# Fitting a minibinder to a DUF1311 protein

How can a small protein grip a mostly helical surface where nonpolar side chains lie among acids and arginines? Covering the nonpolar groups shields them from water, but covering a charge is costly unless it finds a partner. That is the problem posed by this site on a DUF1311 domain-containing protein from Alphaproteobacteria.

Target sequence: MPFAARLATVALISAASSFMLPAQAAEPESPRACVITQSKAGAPAAECVSRFQANCLQYEEGSSAGIACFIDAKAKWGEMIKERMDEIKASAPDEIGQIAGIEVKYDLQQNLLQCDRLRELTLVRHDPDKKTRHSNARCEATAVGLAYVKLLLQSNATK

Starting binder, 86 residues: GIGEKYRRAAESGFSSEMADFLKSVADLSDERFFEAVVSFFLLKAFRKKNPEAFKFMDDLLDSDLSEDEIIEKVLEGFKEFGLLSQ

All structures and outcomes here are model predictions, not laboratory measurements. The binder meets the target through its third and fourth helices. Each mutant carries swaps in the binder and is compared with the template, the best design so far.

## 1. Positions 35, 43 and 47

What follows from Glu35→Ala, Leu43→Ile and Arg47→Glu? All lie in helix 3. Glu35 pairs with the target's Arg133, Leu43 rests on its Ile71 and Asp72, and Arg47 forms salt bridges to its Asp72 and Glu79.

The mutant is predicted to be very harmful. Ala35 and Glu47 have no lasting contacts, and Ile43 keeps only the target's Ile71. Losing salt bridges while placing an acid near acids probably contributes.

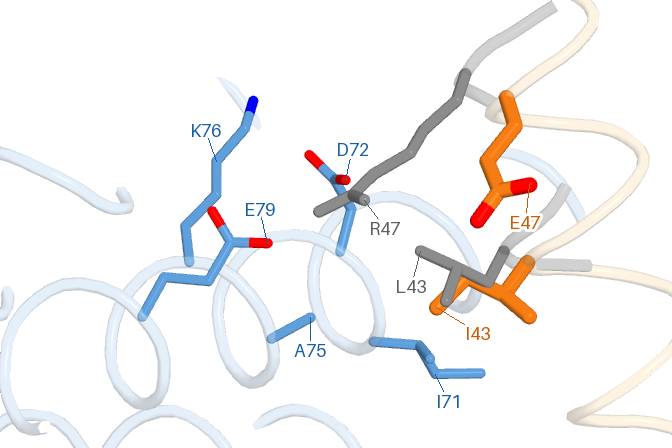
Leu43→Ile and Arg47→Glu near the target's Ile71, Asp72 and Glu79, with old side chains gray, new ones orange and target residues blue. Here and below, any dashes link polar atoms that lie close in one sampled model; the text follows the consensus of the predictions, so the two can differ.

## 2. Positions 47 and 54

Arg47 pairs with two target acids, while Phe54, in helix 4, covers the target's Ser64, Ala65 and Ala68. How do Arg47→Gln and Phe54→Leu fare?

Together they are predicted to be helpful, and the mutant becomes the template. Gln47 hydrogen-bonds to the target's Asp72, and Leu54 touches just its Ala65. The binder's Leu42 and Asp58 gain packing and backbone hydrogen bonds, respectively, at the target's Ser64. Removing the ring may let the helices settle closer, though neither swap is tested alone.

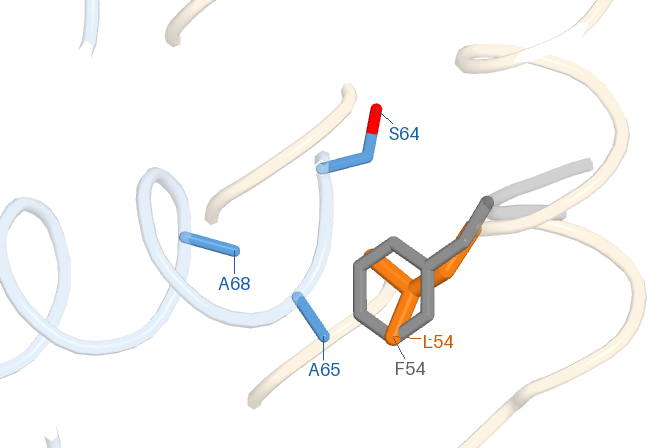
Phe54→Leu beside the target's Ser64, Ala65 and Ala68.

## 3. Positions 31, 43 and 54

What about Glu31→Phe, Leu43→Phe and Leu54→Ala? Glu31, in helix 3, pairs with the target's Arg119, Leu43 meets its Ile71 and Asp72, and Leu54 its Ala65.

The predicted effect is severely harmful. The binder cannot be placed reliably, so its new contacts are unknown. A lost acid, added bulk or a cavity could each be responsible.

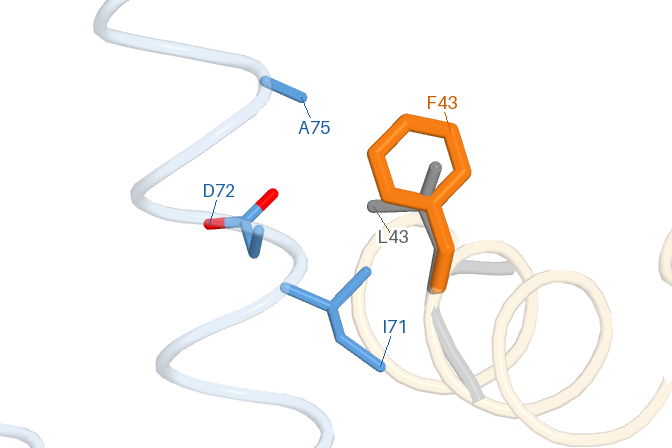
Leu43→Phe near the target's Ile71, Asp72 and Ala75.

## 4. Positions 31, 47 and 68

Glu31 pairs with the target's Arg119, Gln47 bonds to its Asp72, and the binder's Asp68, in helix 5, has no steady partner. Do Glu31→Asp, Gln47→Arg and Asp68→Glu matter?

They are predicted to be harmless, ranking about level with the template, which stays. Asp31 retains the salt bridge, Arg47 packs against and pairs with the target's Asp72, and Glu68 remains free. Both interface swaps keep their partners, which may explain the tolerance.

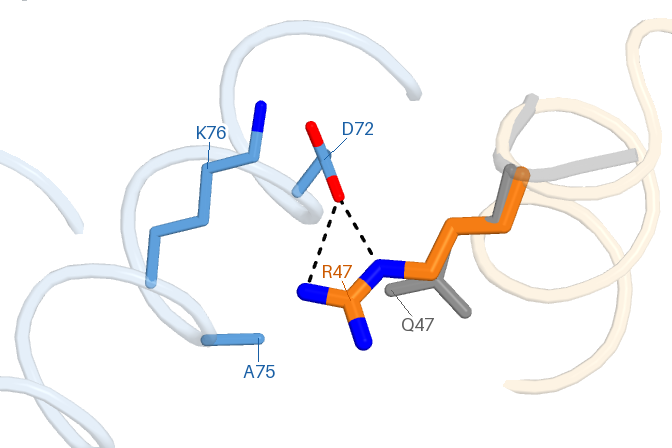
Gln47→Arg near the target's Asp72, Ala75 and Lys76.

## 5. Positions 1, 9 and 74

What happens with Gly1→Ser at the chain's start, Ala9→Arg in helix 1 and Val74→Ile in helix 5? None of the old residues steadily touches the target.

This set is predicted to be helpful, and all three swaps enter the template. The new residues make no steady contact either, so the interface does not explain the gain. An effect on the binder's own fold is possible.

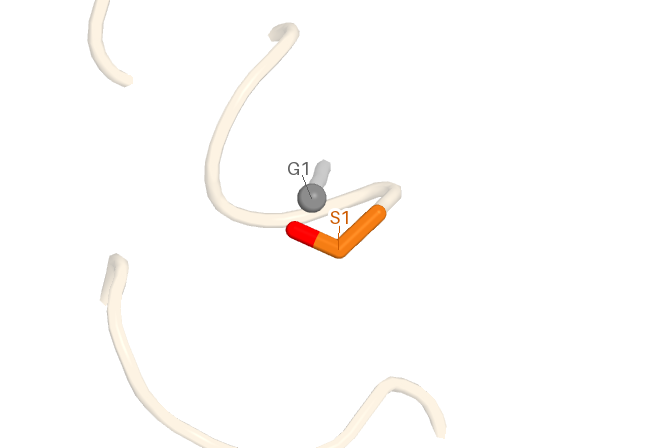
Gly1→Ser, with no target residue close enough to draw.

## 6. Positions 46 and 62

Phe46, in helix 3, nestles against the target's Tyr59, Ala68, Cys69 and Asp72, while Asp62, in helix 4, has no steady contact. What do Phe46→Tyr and Asp62→Tyr do?

The pair is predicted to be harmful. Tyr46 keeps the same neighbors, Tyr62 leans on the target's Lys130, and the binder shifts position. Either the added hydroxyl at 46 or the new ring at 62 could disturb the fit.

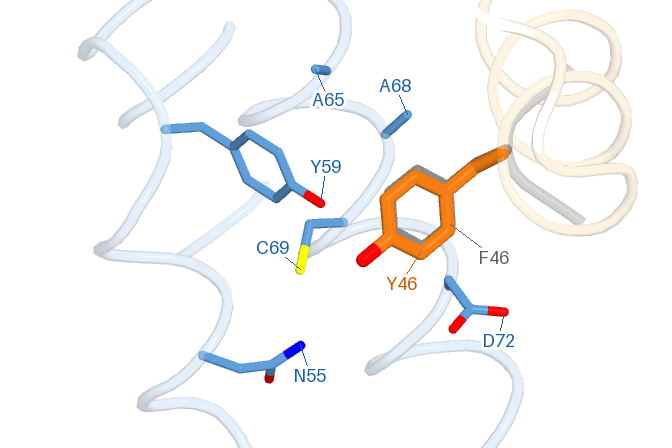
Phe46→Tyr among the target's Tyr59, Ala68, Cys69 and Asp72.

## 7. Positions 43 and 61

How does the template take Leu43→Met and Leu61→His? Leu43 lies against the target's Ile71 and Asp72, and Leu61, in helix 4, grazes its Ser64 and Arg133.

The change is predicted to be strongly harmful. Met43 retains only the target's Ile71, while His61 packs against its Asp129 and Lys130 and hydrogen-bonds to Arg133 and the Lys130 backbone. These bonds may not repay the cost of shedding water, or of looser packing at 43.

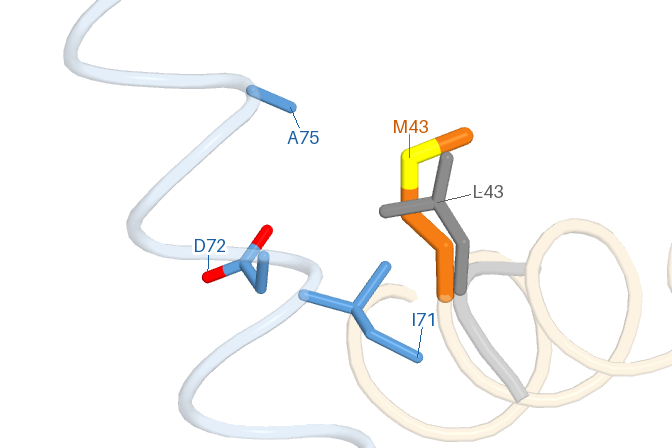
Leu43→Met near the target's Ile71, Asp72 and Ala75.

## 8. Positions 47 and 54

Gln47 bonds to the target's Asp72, and Leu54 sits on its Ala65. Where do Gln47→Asn and Leu54→Met lead?

They lead to a mutant predicted to be very harmful. Asn47, one carbon shorter, hardly reaches the acid. Met54 spreads onto the target's Ser64, where the binder's Asp58 loses packing and a backbone hydrogen bond. Short reach and crowding are both plausible causes.

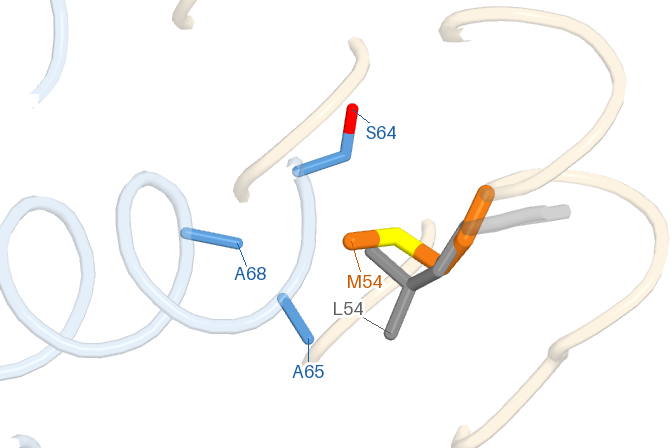
Leu54→Met beside the target's Ser64, Ala65 and Ala68.

## 9. Positions 34, 35 and 54

What comes of Phe34→Ile, Glu35→Asn and Leu54→Phe? In helix 3, Phe34 brushes the target's Arg133 and Glu35 pairs with it, while Leu54 contacts the target's Ala65.

The combination is predicted to be highly harmful. Ile34 loses contact and Asn35 only skims the arginine. Phe54 again covers the target's Ser64, Ala65 and Ala68, while the binder's Gln47 and Asp58 each lose a hydrogen bond. The ring may prop the surfaces apart, compounding the missing salt bridge.

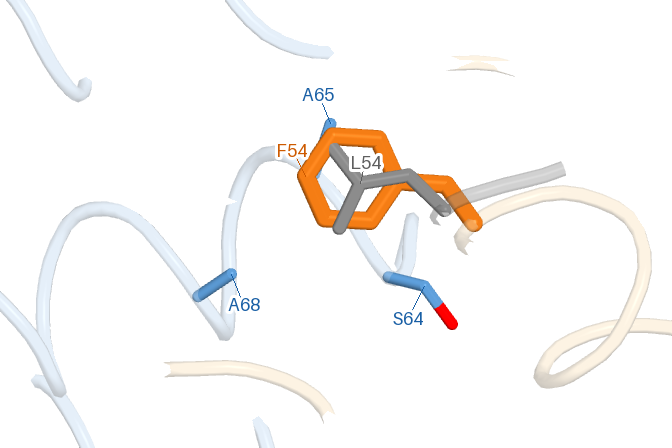
Leu54→Phe against the target's Ser64, Ala65 and Ala68.

## 10. Positions 31 and 42

Glu31 pairs with the target's Arg119, and Leu42, in helix 3, packs against its Ser64, Ile67, Ala68 and Ile71. What is the effect of Glu31→His and Leu42→Lys?

It is predicted to be severely harmful. His31 finds no steady partner, Lys42 loses both target isoleucines, and the binder's Arg32 loses its salt bridge to the target's Asp116. A charged side chain probably suits this nonpolar patch poorly, and the broken ion pairs may add to the cost.

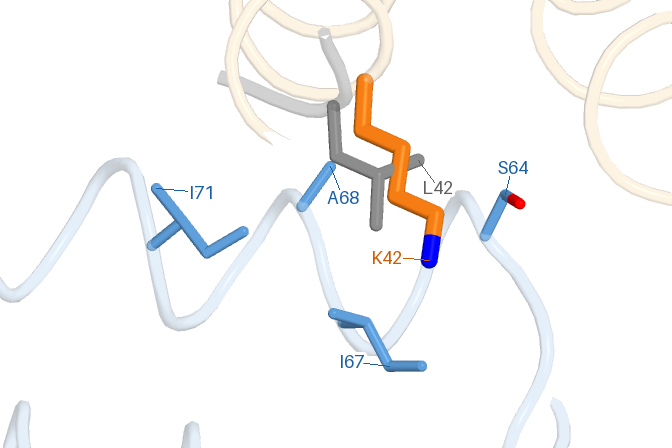
Leu42→Lys near the target's Ser64, Ile67, Ala68 and Ile71.

## 11. Positions 42 and 61

What do Leu42→Tyr and Leu61→Gln bring? Leu42 covers the patch around the target's Ile67 and Ile71, while Leu61 lightly touches its Ser64 and Arg133.

These swaps are predicted to be harmful. Tyr42 keeps leucine's partners and adds the target's Arg133, and Gln61 hydrogen-bonds to its Ser64. The binder's Asp58 stops packing on that serine, hinting at crowding, but the contacts give no clear explanation.

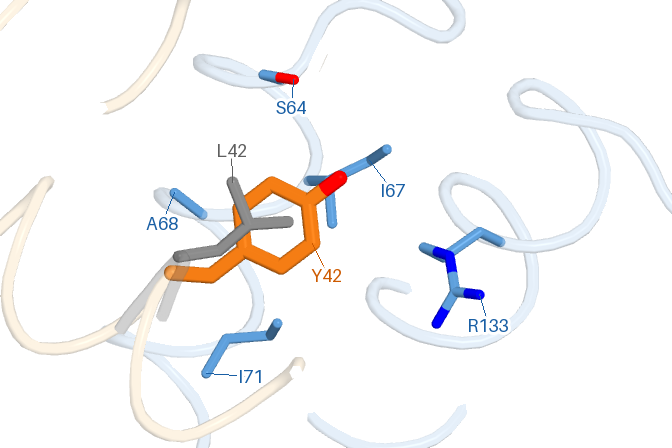
Leu42→Tyr near the target's Ser64, Ile67, Ile71 and Arg133.

## 12. Positions 35, 46 and 47

Glu35 pairs with the target's Arg133, Phe46 lies between its Tyr59 and the helix bearing Ala68, and Gln47 bonds to its Asp72. How do Glu35→Asp, Phe46→Met and Gln47→Met perform?

A very harmful result is predicted. Asp35 pairs with the target's Arg119 as well as Arg133, but Met46 trades its Tyr59 for Ala65, and Met47 scarcely meets its Asp72. Losing aromatic packing and a hydrogen bond likely outweighs the added charge pairing.

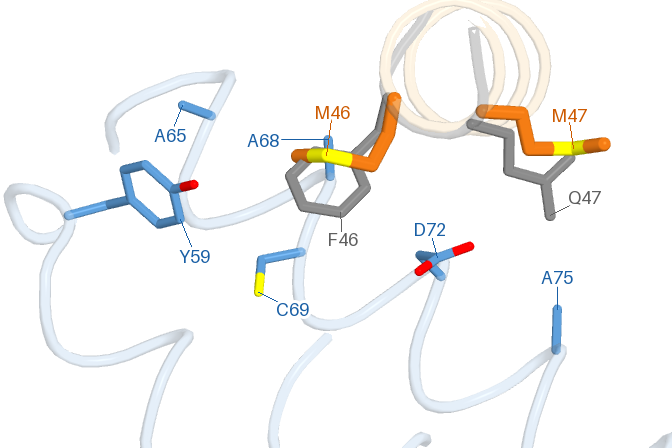
Phe46→Met and Gln47→Met near the target's Tyr59, Ala65, Ala68 and Asp72.

## 13. Positions 54 and 61

What happens with Leu54→Lys and Leu61→Ser? Leu54 rests on the target's Ala65, and Leu61 just reaches its Ser64 and Arg133.

The mutant is predicted to be strongly harmful, and no dependable binding position emerges. Replacing two nonpolar side chains with a charged and a polar one may strip helix 4 of its packing surface.

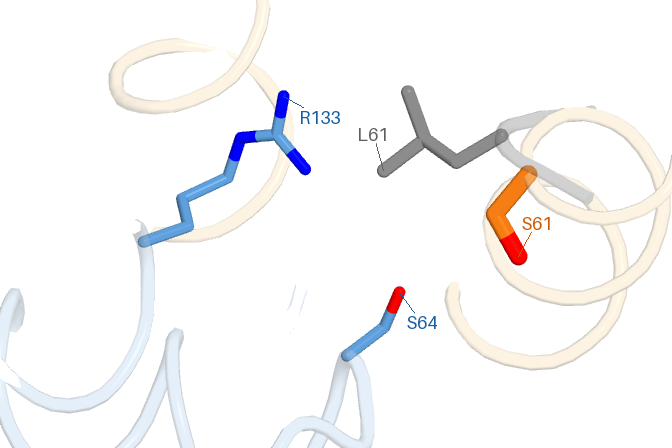
Leu61→Ser near the target's Ser64 and Arg133, with the mutant overlaid on the template's pose.

## 14. Positions 43, 54 and 61

Leu43 contacts the target's Ile71 and Asp72, Leu54 its Ala65, and Leu61, faintly, its Ser64 and Arg133. What results from Leu43→Ala, Leu54→Ile and Leu61→Met?

Though all stay nonpolar, they are predicted to be highly harmful. Ala43 only grazes the target's Ile71, Ile54 extends onto its Ser64, and Met61 brushes its Arg133. The binder's Gln47 also loses its hydrogen bond. Size and branching seem to matter alongside hydrophobicity.

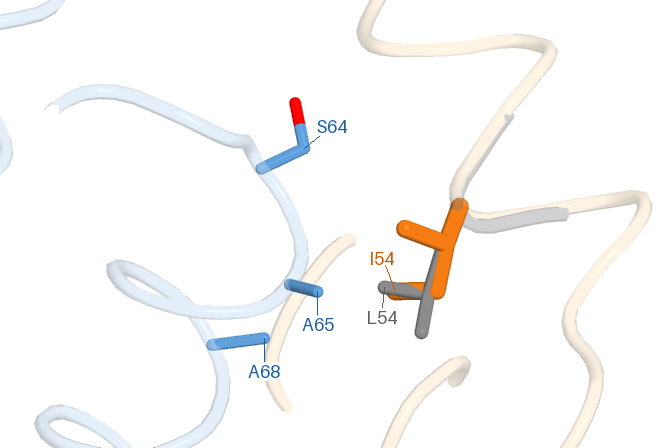
Leu54→Ile beside the target's Ser64, Ala65 and Ala68.

## 15. Positions 57 and 61

How do Met57→Thr and Leu61→Asp turn out? In helix 4, Met57 packs against the target's Ser64, and Leu61 skims that serine and Arg133.

The prediction is that they are harmful. Thr57 hydrogen-bonds to the target's Ser64 and Asp61 pairs with its Arg133, while the binder's Glu35 switches to the target's Arg119. The binder's Leu42 and Asp58 each lose a contact with the serine. The new acid may simply displace an existing partner, while nearby packing loosens.

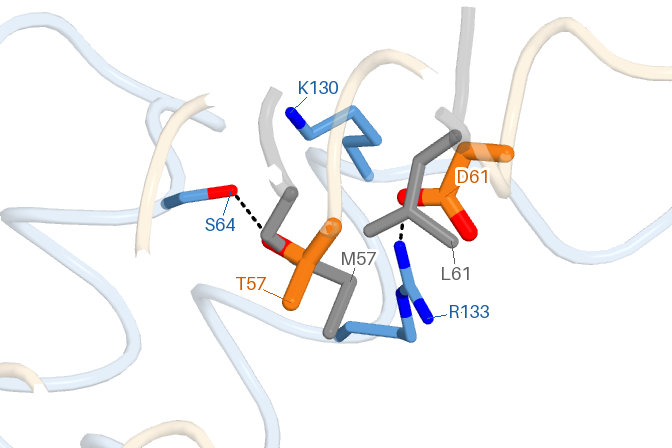
Leu61→Asp and Met57→Thr near the target's Ser64, Lys130 and Arg133.

## What the target asks of a binder

The best design is mutant 5, which carries Gly1→Ser, Ala9→Arg, Arg47→Gln, Phe54→Leu and Val74→Ile. It ranks far above the start, with a confidently predicted interface.

Final sequence: SIGEKYRRRAESGFSSEMADFLKSVADLSDERFFEAVVSFFLLKAFQKKNPEALKFMDDLLDSDLSEDEIIEKILEGFKEFGLLSQ

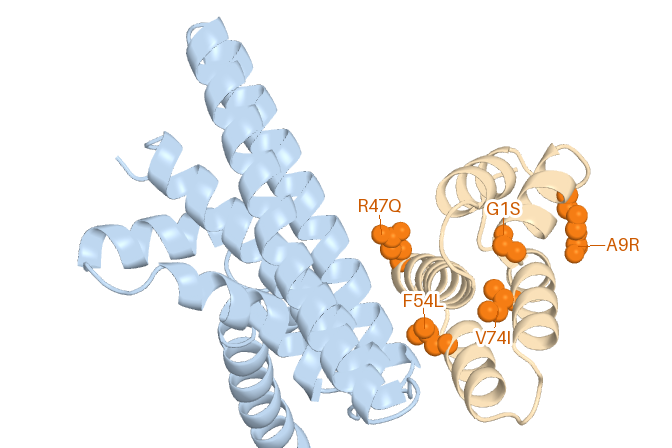
The final complex, with the target pale blue, the binder pale orange and side chains that differ from the start as orange spheres.

Because swaps come in groups, preferences at single positions are inferences. The predictions favor a nonpolar center: the binder's Leu42 and Leu43 over the target's Ile67, Ala68 and Ile71, and Phe46 against its Tyr59 and Cys69. In helix 4 they favor Leu54 on the target's Ala65, with Met57 packing on its Ser64 and Asp58 hydrogen-bonding to that serine.

Around this center, they favor acids at binder positions 31 and 35 for the target's Arg119 and Arg133, and Arg32 for its Asp116. Position 47 appears to need a long hydrogen-bond donor, glutamine or arginine, to reach the target's Asp72.

The predictions argue against charge at binder positions 42 and 54, an acid at 47, and reshaping the central leucines or Phe46. They also favor leaving Leu61 alone: every mutant that replaces it ranks lower, even when it gains hydrogen bonds or salt bridges.